# Fitting a helical minibinder to DarP

How can a binder cover hydrophobic side chains while also satisfying the charges and hydrogen-bonding groups around them? That is the problem posed by this largely helical site on DarP, a dual-action ribosomal maturation protein from Solimonas.

Target sequence: MLSFRPIMRRRKDPDFNPDEFYAGPSKSQVKRDMLGLQEMGTALGELPQERLDALEMDERLREAFVELKRLKNGEARRRHMQFIGKLLRDEDPEPFQRALADYKQGQTRAVQTLQELERWRQRLLADDKGLAAWLEAYPASDTPAFRKLVERARHELADDEEHGRGGSKGPYYRELFQAVREVLQKKDG

Starting binder, 67 residues: SMSPEEMEEAIEILDEKIDILKQIMDEVKNSNMPQEEKNKMAEIILEMIFILEDRAYELDKELRAMQ

This is the structural model for those sequences.
Amino acid sequence: MLSFRPIMRRRKDPDFNPDEFYAGPSKSQVKRDMLGLQEMGTALGELPQERLDALEMDERLREAFVELKRLKNGEARRRHMQFIGKLLRDEDPEPFQRALADYKQGQTRAVQTLQELERWRQRLLADDKGLAAWLEAYPASDTPAFRKLVERARHELADDEEHGRGGSKGPYYRELFQAVREVLQKKDG
Amino acid sequence: SMSPEEMEEAIEILDEKIDILKQIMDEVKNSNMPQEEKNKMAEIILEMIFILEDRAYELDKELRAMQ
């Protein structure tokens, strides 16, 4: 299990709290925490410079990430990555963990959003099982207007296929894409 | 203003561009470029697809209102 758990820093916690101190890490937990810092450093090193620039960090660490982008491969790069891992020990890890999560989510969100939009429209057009699944997932969208839109889009699709326009996109087909997109974007907003 | 025939042609061109953008998105996903570059390009392509879909929808709606 990869761990990005925060490392307790005695220098940044001047007020001693016995409840927090009592649960100090074991040798195995310290080893796992150091592996997590090395993995975080590797992932941060792959972030675009613009995202690294937006993070607050010690200037020495910032310079280390800049230098890392100049190192292409080999032993020098490996040693430099280990050095970055050591510098990260002195940082609050939470802003870095959030930045990595936001980057990964945005990456997945773009591709996933388009695939999800296309899949939902296809399912809504296919049958009432698709509609039932949609309304279970997004109950706020259960309105007479939405149900009528799906019905009209299905009728439009069937009419186009009957009259040799198969593969054409009609206005209700396009409107359904917009309606699904709006619901999905409100969830993410 | 556009004729119905010009609107139909414009919609067809928009749909072709959307299809090309989807193909490019798949090619970016499967490429050897760094993941960060993939992410940036995919976000740009998705926004372009949404803009073109909105435009095609509005033209198609206007075309139907003329008939």
């Amino acid at each position: 299990m990869l761990s990005f758990r925060p490392i307790m820093r005695r220098r940044k916690d001047p007020d001693f709290n016995p409840d927090e101190f009592y649960a100090g890490p074991s040798k195995s937990q310290v080893k796992r925490d150091m592996l997590g810092l090395q993995e975080m450093g590797t992932a941060l090193g792959e972030l675009p410079q613009e995202r690294l620039d937006a993070l607050e960090m010690d200037e020495r660490l910032r310079e280390a990430f800049v230098e890392l982008k100049r190192l292409k491969n080999g032993e020098a790069r490996r040693r430099h990555m280990q050095f970055i891992g050591k510098l990260l020990r002195d940082e609050d890890p939470e802003p870095f963990q959030r930045a990595l999560a936001d980057y990964k989510q945005g990456q997945t969100r773009a591709v996933q959003t388009l695939q999800e939009l296309e899949r939902w429209r296809q399912r809504l057009l296919a049958d009432d099982k698709g509609l039932a699944a949609w309304l279970e997932a997004y109950p706020a969208s259960d309105t007479p207007a939405f149900r009528k839109l799906v019905e009209r889009a299905r009728h439009e699709l069937a009419d186009d296929e009957e009259h040799g326009r198969g593969g054409s996109k009609g206005p209700y087909y396009r409107e359904l894409f917009q309606a699904v997109r709006e619901v999905l974007q409100k969830k993410d907003g | 203003s556009m004729s119905p025939e010009e609107m139909e042609e414009a919609i067809e061109i928009l749909d072709e561009k959307i299809d090309i953008l989807k193909q490019i998105m798949d090619e970016v996903k499967n490429s050897n470029m760094p993941q960060e570059e993939k992410n940036k390009m995919a976000e740009i392509i998705l926004e372009m697809i949404f803009i073109l879909e909105d435009r095609a929808y509005e033209l198609d709606k206007e075309l139907r209102a003329m008939q």

All structures and binding effects described here come from computation, and none has been measured. Each variant is made from the working design, the best so far, and compared with it.

## F50→M

Q: Binder F50, on helix 2, rests against target L117, F177 and R181. What happens with methionine in its place?

A: The variant ranks about the same, and F50 stays. Methionine reaches the same target residues, suggesting that this patch does not require an aromatic ring.

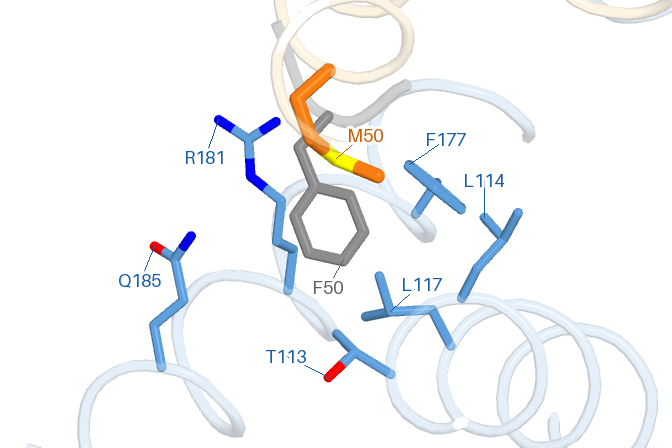
F50→M near target L117, F177 and R181, with the old side chain gray, the new one orange and target residues blue. The close-ups each come from a single predicted structure, whose polar contacts are dashed; a bond that most other predictions lack is treated as absent in the text.

## A42→S

Q: Binder A42, on helix 2, only grazes target A110. How does serine compare?

A: Predicted affinity rises, and S42 enters the working design. Serine sits against target T108, where its small hydroxyl-bearing side chain probably offers the threonine a polar partner that alanine cannot.

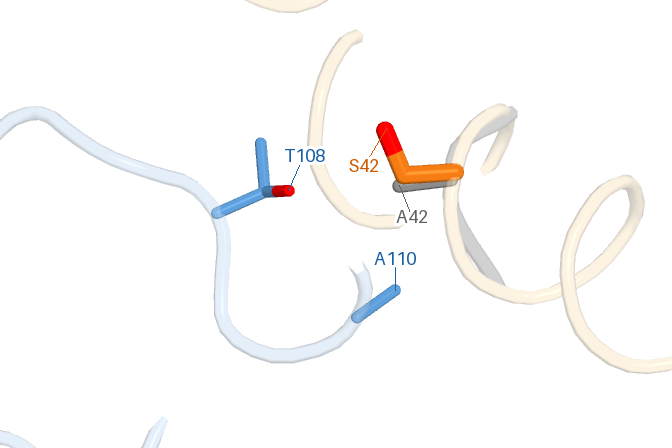
A42→S beside target T108 and A110, with the old binder superimposed on the new pose.

## M25→P

Q: In helix 1, binder M25 lies against target A110, V111 and L114. What does proline do here?

A: The variant ranks far lower, so M25 is kept. No reliable bound pose emerges. Proline lacks both methionine's reach and the backbone NH needed for helical hydrogen bonding, so it likely removes hydrophobic contact and distorts the helix.

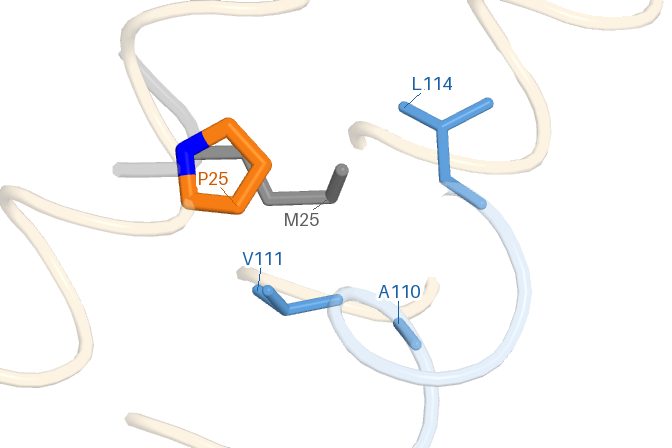
M25→P near target A110, V111 and L114, with the variant placed on the earlier design's pose.

## K29→Q

Q: Binder K29, one turn further along helix 1, contacts target Q107 and V111. What follows from exchanging its charge for glutamine's amide?

A: The substitution is computed to be favorable and is carried forward. Q29 hydrogen-bonds to both the backbone and the side chain of target T108, while lying against T108 and V111. An amide can donate and accept hydrogen bonds, which plausibly suits this target loop better than lysine, a donor only.

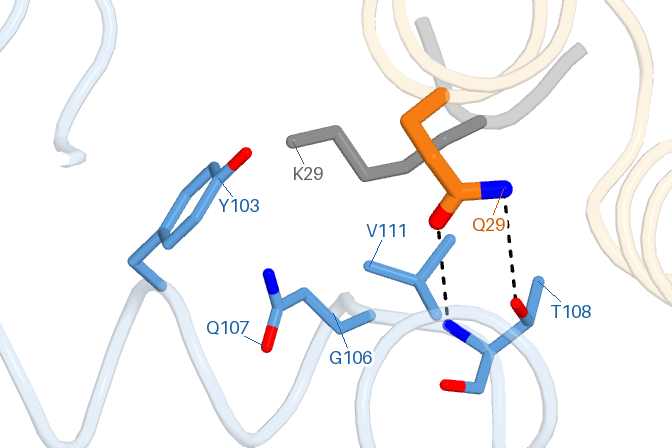
K29→Q among target G106, Q107, T108 and V111.

## I20→Q

Q: Binder I20, on helix 1, has no lasting contact with the target. Does a polar glutamine change anything?

A: Predicted affinity is essentially unchanged, and I20 remains. Glutamine also stays clear of the target, which probably explains the indifference.

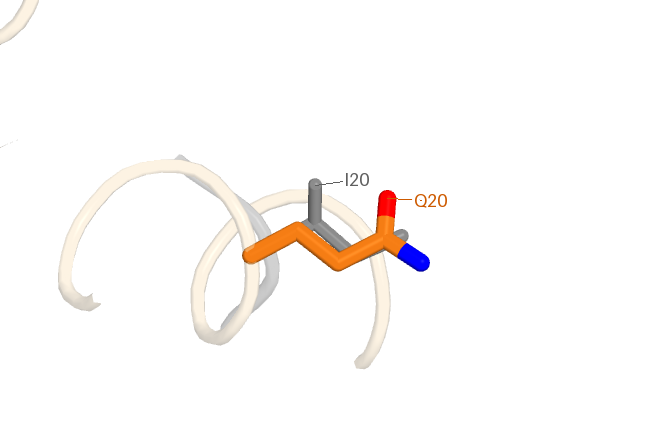
I20→Q, with no target residue near enough to show.

## E43→D

Q: Binder E43, on helix 2, brushes target R109 and A110. How does the shorter acid, aspartate, fare?

A: It ranks about level, leaving E43 in place. D43 retains only a light touch on target A110. With the charge preserved, glutamate's extra length appears to matter little.

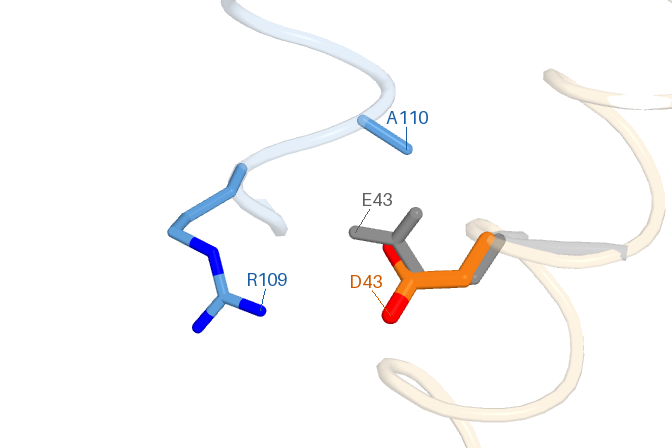
E43→D beside target R109 and A110.

## F50→L

Q: The ring of binder F50 meets target L117, F177 and R181. What if leucine replaces it?

A: Predicted affinity holds roughly steady, and the working design keeps F50. Leucine contacts target F177 and R181 but not L117. Elsewhere, binder I49 gains contact with target L114, binder D54 loses its hydrogen bond to target Q178 and salt bridge to R181, and binder D60 leaves target G170. These changes may offset one another.

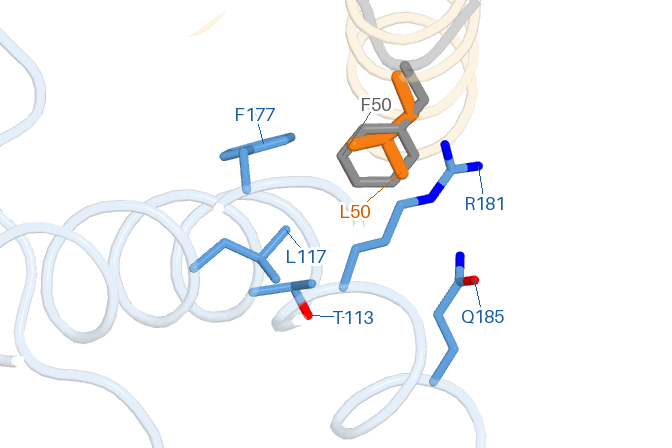
F50→L facing target L117, F177 and R181.

## E43→V

Q: Binder E43 makes only glancing contact with target R109 and A110. What is the effect of a nonpolar valine?

A: Predicted affinity falls sharply, and E43 is retained. Valine skims target Q107 and A110, but the wider interface shifts. Binder K22 loses target L114 and approaches the like-charged R121, binder M25 loses target V111, and binder Q29 loses its bond to the target's T108 backbone. New links, from binder D19 to target K169 and binder N39 to target T108, evidently do not compensate.

The local contacts do not explain so large an effect. Losing a negative charge near target R109, or valine's weaker tendency to form helices, may contribute.

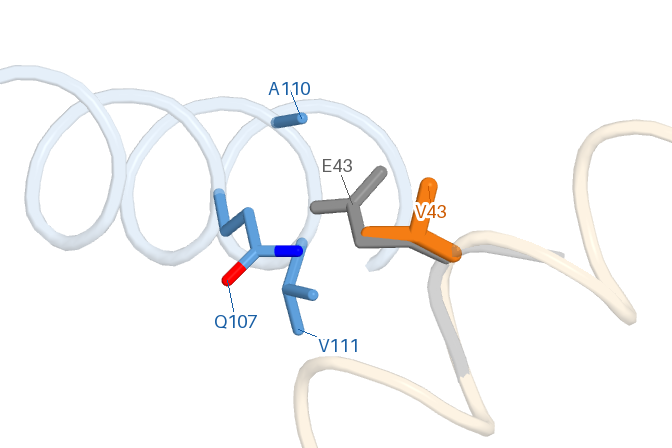
E43→V near target Q107, A110 and V111, with the old binder overlaid on the new pose.

## I11→V

Q: Binder I11, on helix 1, just reaches target R174. What comes of trimming it to valine?

A: The ranking hardly moves, so I11 stays. Valine makes the same marginal contact, suggesting that the extra carbon contributes little.

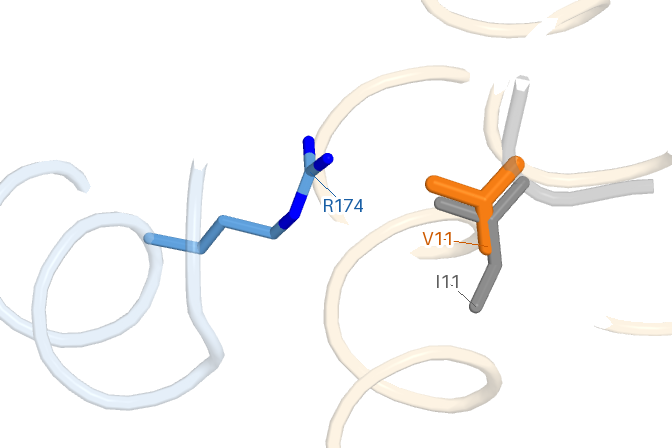
I11→V beside target R174.

## K38→R

Q: Binder K38, on helix 2, lightly touches target T108. How does arginine's broader cation compare?

A: The substitution is computed to be about neutral and is not adopted. R38 grazes target G106 and T108, apparently too loosely to make a difference.

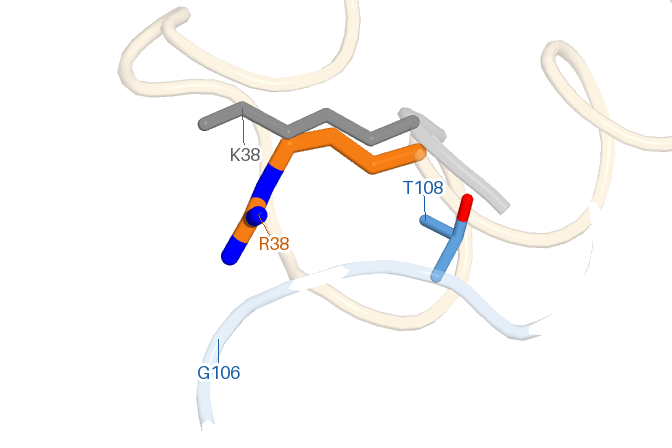
K38→R next to target G106 and T108.

## L46→W

Q: Binder L46, on helix 2, nestles among target A110, T113 and L114. What does tryptophan's larger hydrophobic surface bring?

A: It is computed to be strongly unfavorable, and L46 is kept. The variant cannot be placed on the target with confidence, so its contacts are unknown. The likeliest explanation is that the rigid indole is too bulky for a space that accommodates leucine.

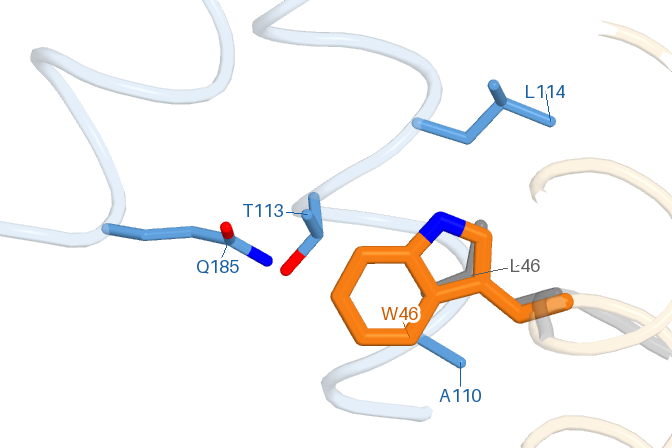
L46→W near target A110, T113 and L114, with the variant superimposed on the earlier design's pose.

## D15→S

Q: Binder D15, on helix 1, forms a salt bridge with target R174. What happens with serine there?

A: The variant ranks lower, and D15 remains. Serine scarcely reaches R174, and binder D60 loses contact with target G170. A neutral hydroxyl is probably a poor replacement for a carboxylate beside this positively charged region.

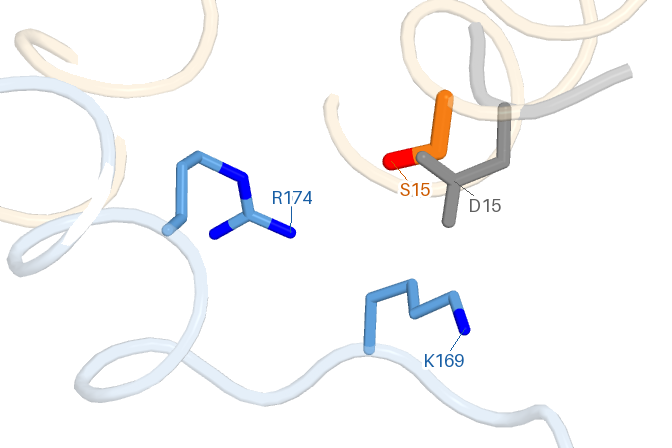
D15→S near target K169 and R174.

## Q35→V, E43→K, F50→T and Y57→F

Q: Along binder helix 2, Q35 hydrogen-bonds to the backbone of target G106, and E43 brushes target R109 and A110. Binder F50 covers target L117, F177 and R181, while binder Y57 lies against target R174 and E175. How do valine, lysine, threonine and phenylalanine, respectively, fare together?

A: Predicted affinity falls steeply, and none is carried forward. V35 loses steady target contact, K43 only grazes target A110, and T50 keeps only target R181. F57 preserves tyrosine's contacts and adds target Q178. The lost hydrogen bond, reversed charge and reduced hydrophobic cover are all plausible causes, but this variant cannot separate them.

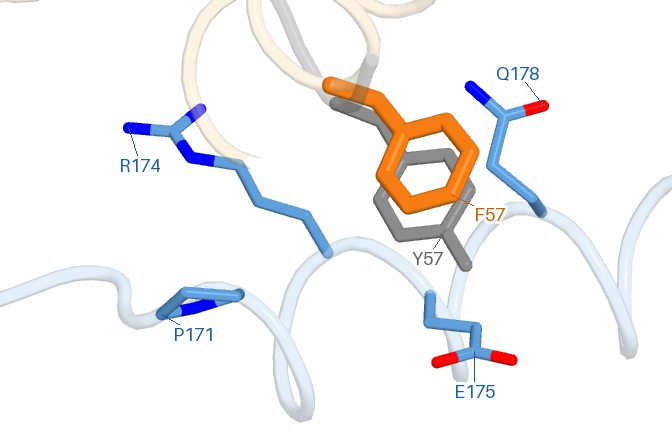
Y57→F, one of the four substitutions, near target R174, E175 and Q178.

## Y57→F

Q: Binder Y57 leans on target R174 and E175. What happens when removing its hydroxyl is the only change?

A: The variant ranks about equal to the working design, which keeps Y57. Phenylalanine again contacts target R174, E175 and Q178. The hydroxyl seems dispensable, so the preceding loss probably arises from the other substitutions or their combination.

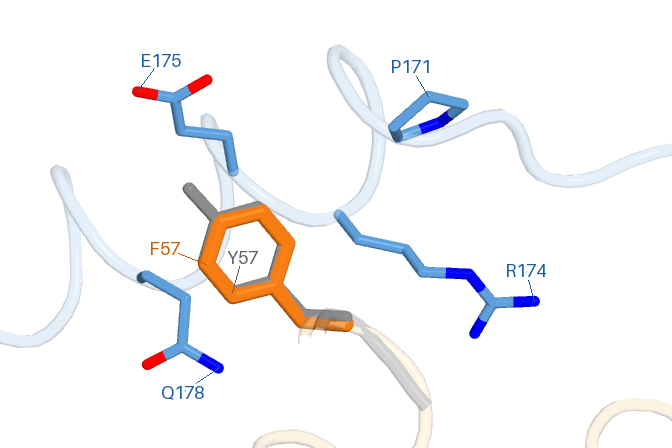
Y57→F beside target P171, R174, E175 and Q178.

## I18→V, F50→L, A56→M and Y57→H

Q: Binder I18, on helix 1, has no persistent target contact. On binder helix 2, F50 meets target L117, F177 and R181, A56 touches target R174, and Y57 rests on target R174 and E175. What results from valine, leucine, methionine and histidine at these respective positions?

A: The variant ranks higher and becomes the working design. V18 remains out of contact, L50 lies against target F177 and R181, M56 against target R174, and H57 against target E175 and Q178. Binder E53 gains a backbone hydrogen bond with target Q178, and binder R64 trades contact with target P171 for a salt bridge to E175. Binder D15 loses its bridge to target R174, and binder D60 leaves target G170.

Methionine may cover more of the arginine's hydrocarbon stem, and histidine may suit its polar neighbors. No single substitution can take the credit, however: only F50→L is tested alone, and it is about neutral.

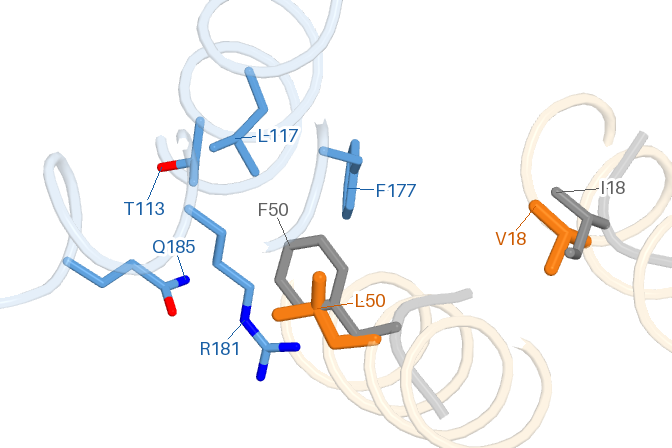
F50→L and I18→V, with target residues including L117, F177 and R181.

## The resulting design

This last variant is the best overall and ranks far higher than the start. It carries I18→V, K29→Q, A42→S, F50→L, A56→M and Y57→H, and its interface is predicted with confidence.

Final sequence: SMSPEEMEEAIEILDEKVDILKQIMDEVQNSNMPQEEKNKMSEIILEMILILEDRMHELDKELRAMQ

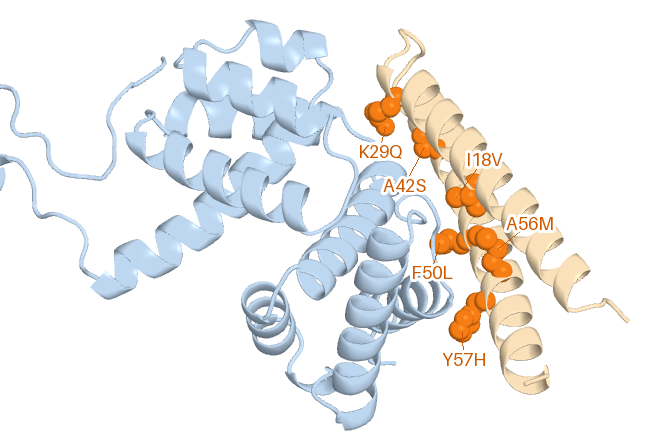
The whole final complex, with the target pale blue, the binder pale orange and side chains that differ from the start as orange spheres.

## What DarP wants from a binder

The predictions favor a hydrophobic center of moderately sized side chains: binder M25 against target V111, and binder L46 and I49 around target L114. At binder position 50, phenylalanine, methionine and leucine serve about equally against target F177 and R181. Beside this center, they favor neutral hydrogen-bonding residues, binder Q29 and S42, facing target T108.

Complementary charges surround these contacts in the final model. Binder D54 and D60 pair with target R181 and R174, and binder K22 and R64 with target E118 and E175, although none of these positions is varied. Binder D15 and D19 both pair with target K169, so the acid favored at position 15 appears able to switch partners. Binder M56 and H57 are supported only as part of a combination.

The predictions argue against proline at binder position 25, tryptophan at 46, serine at 15 and valine at 43, where either acid is tolerated even though the direct contact is modest.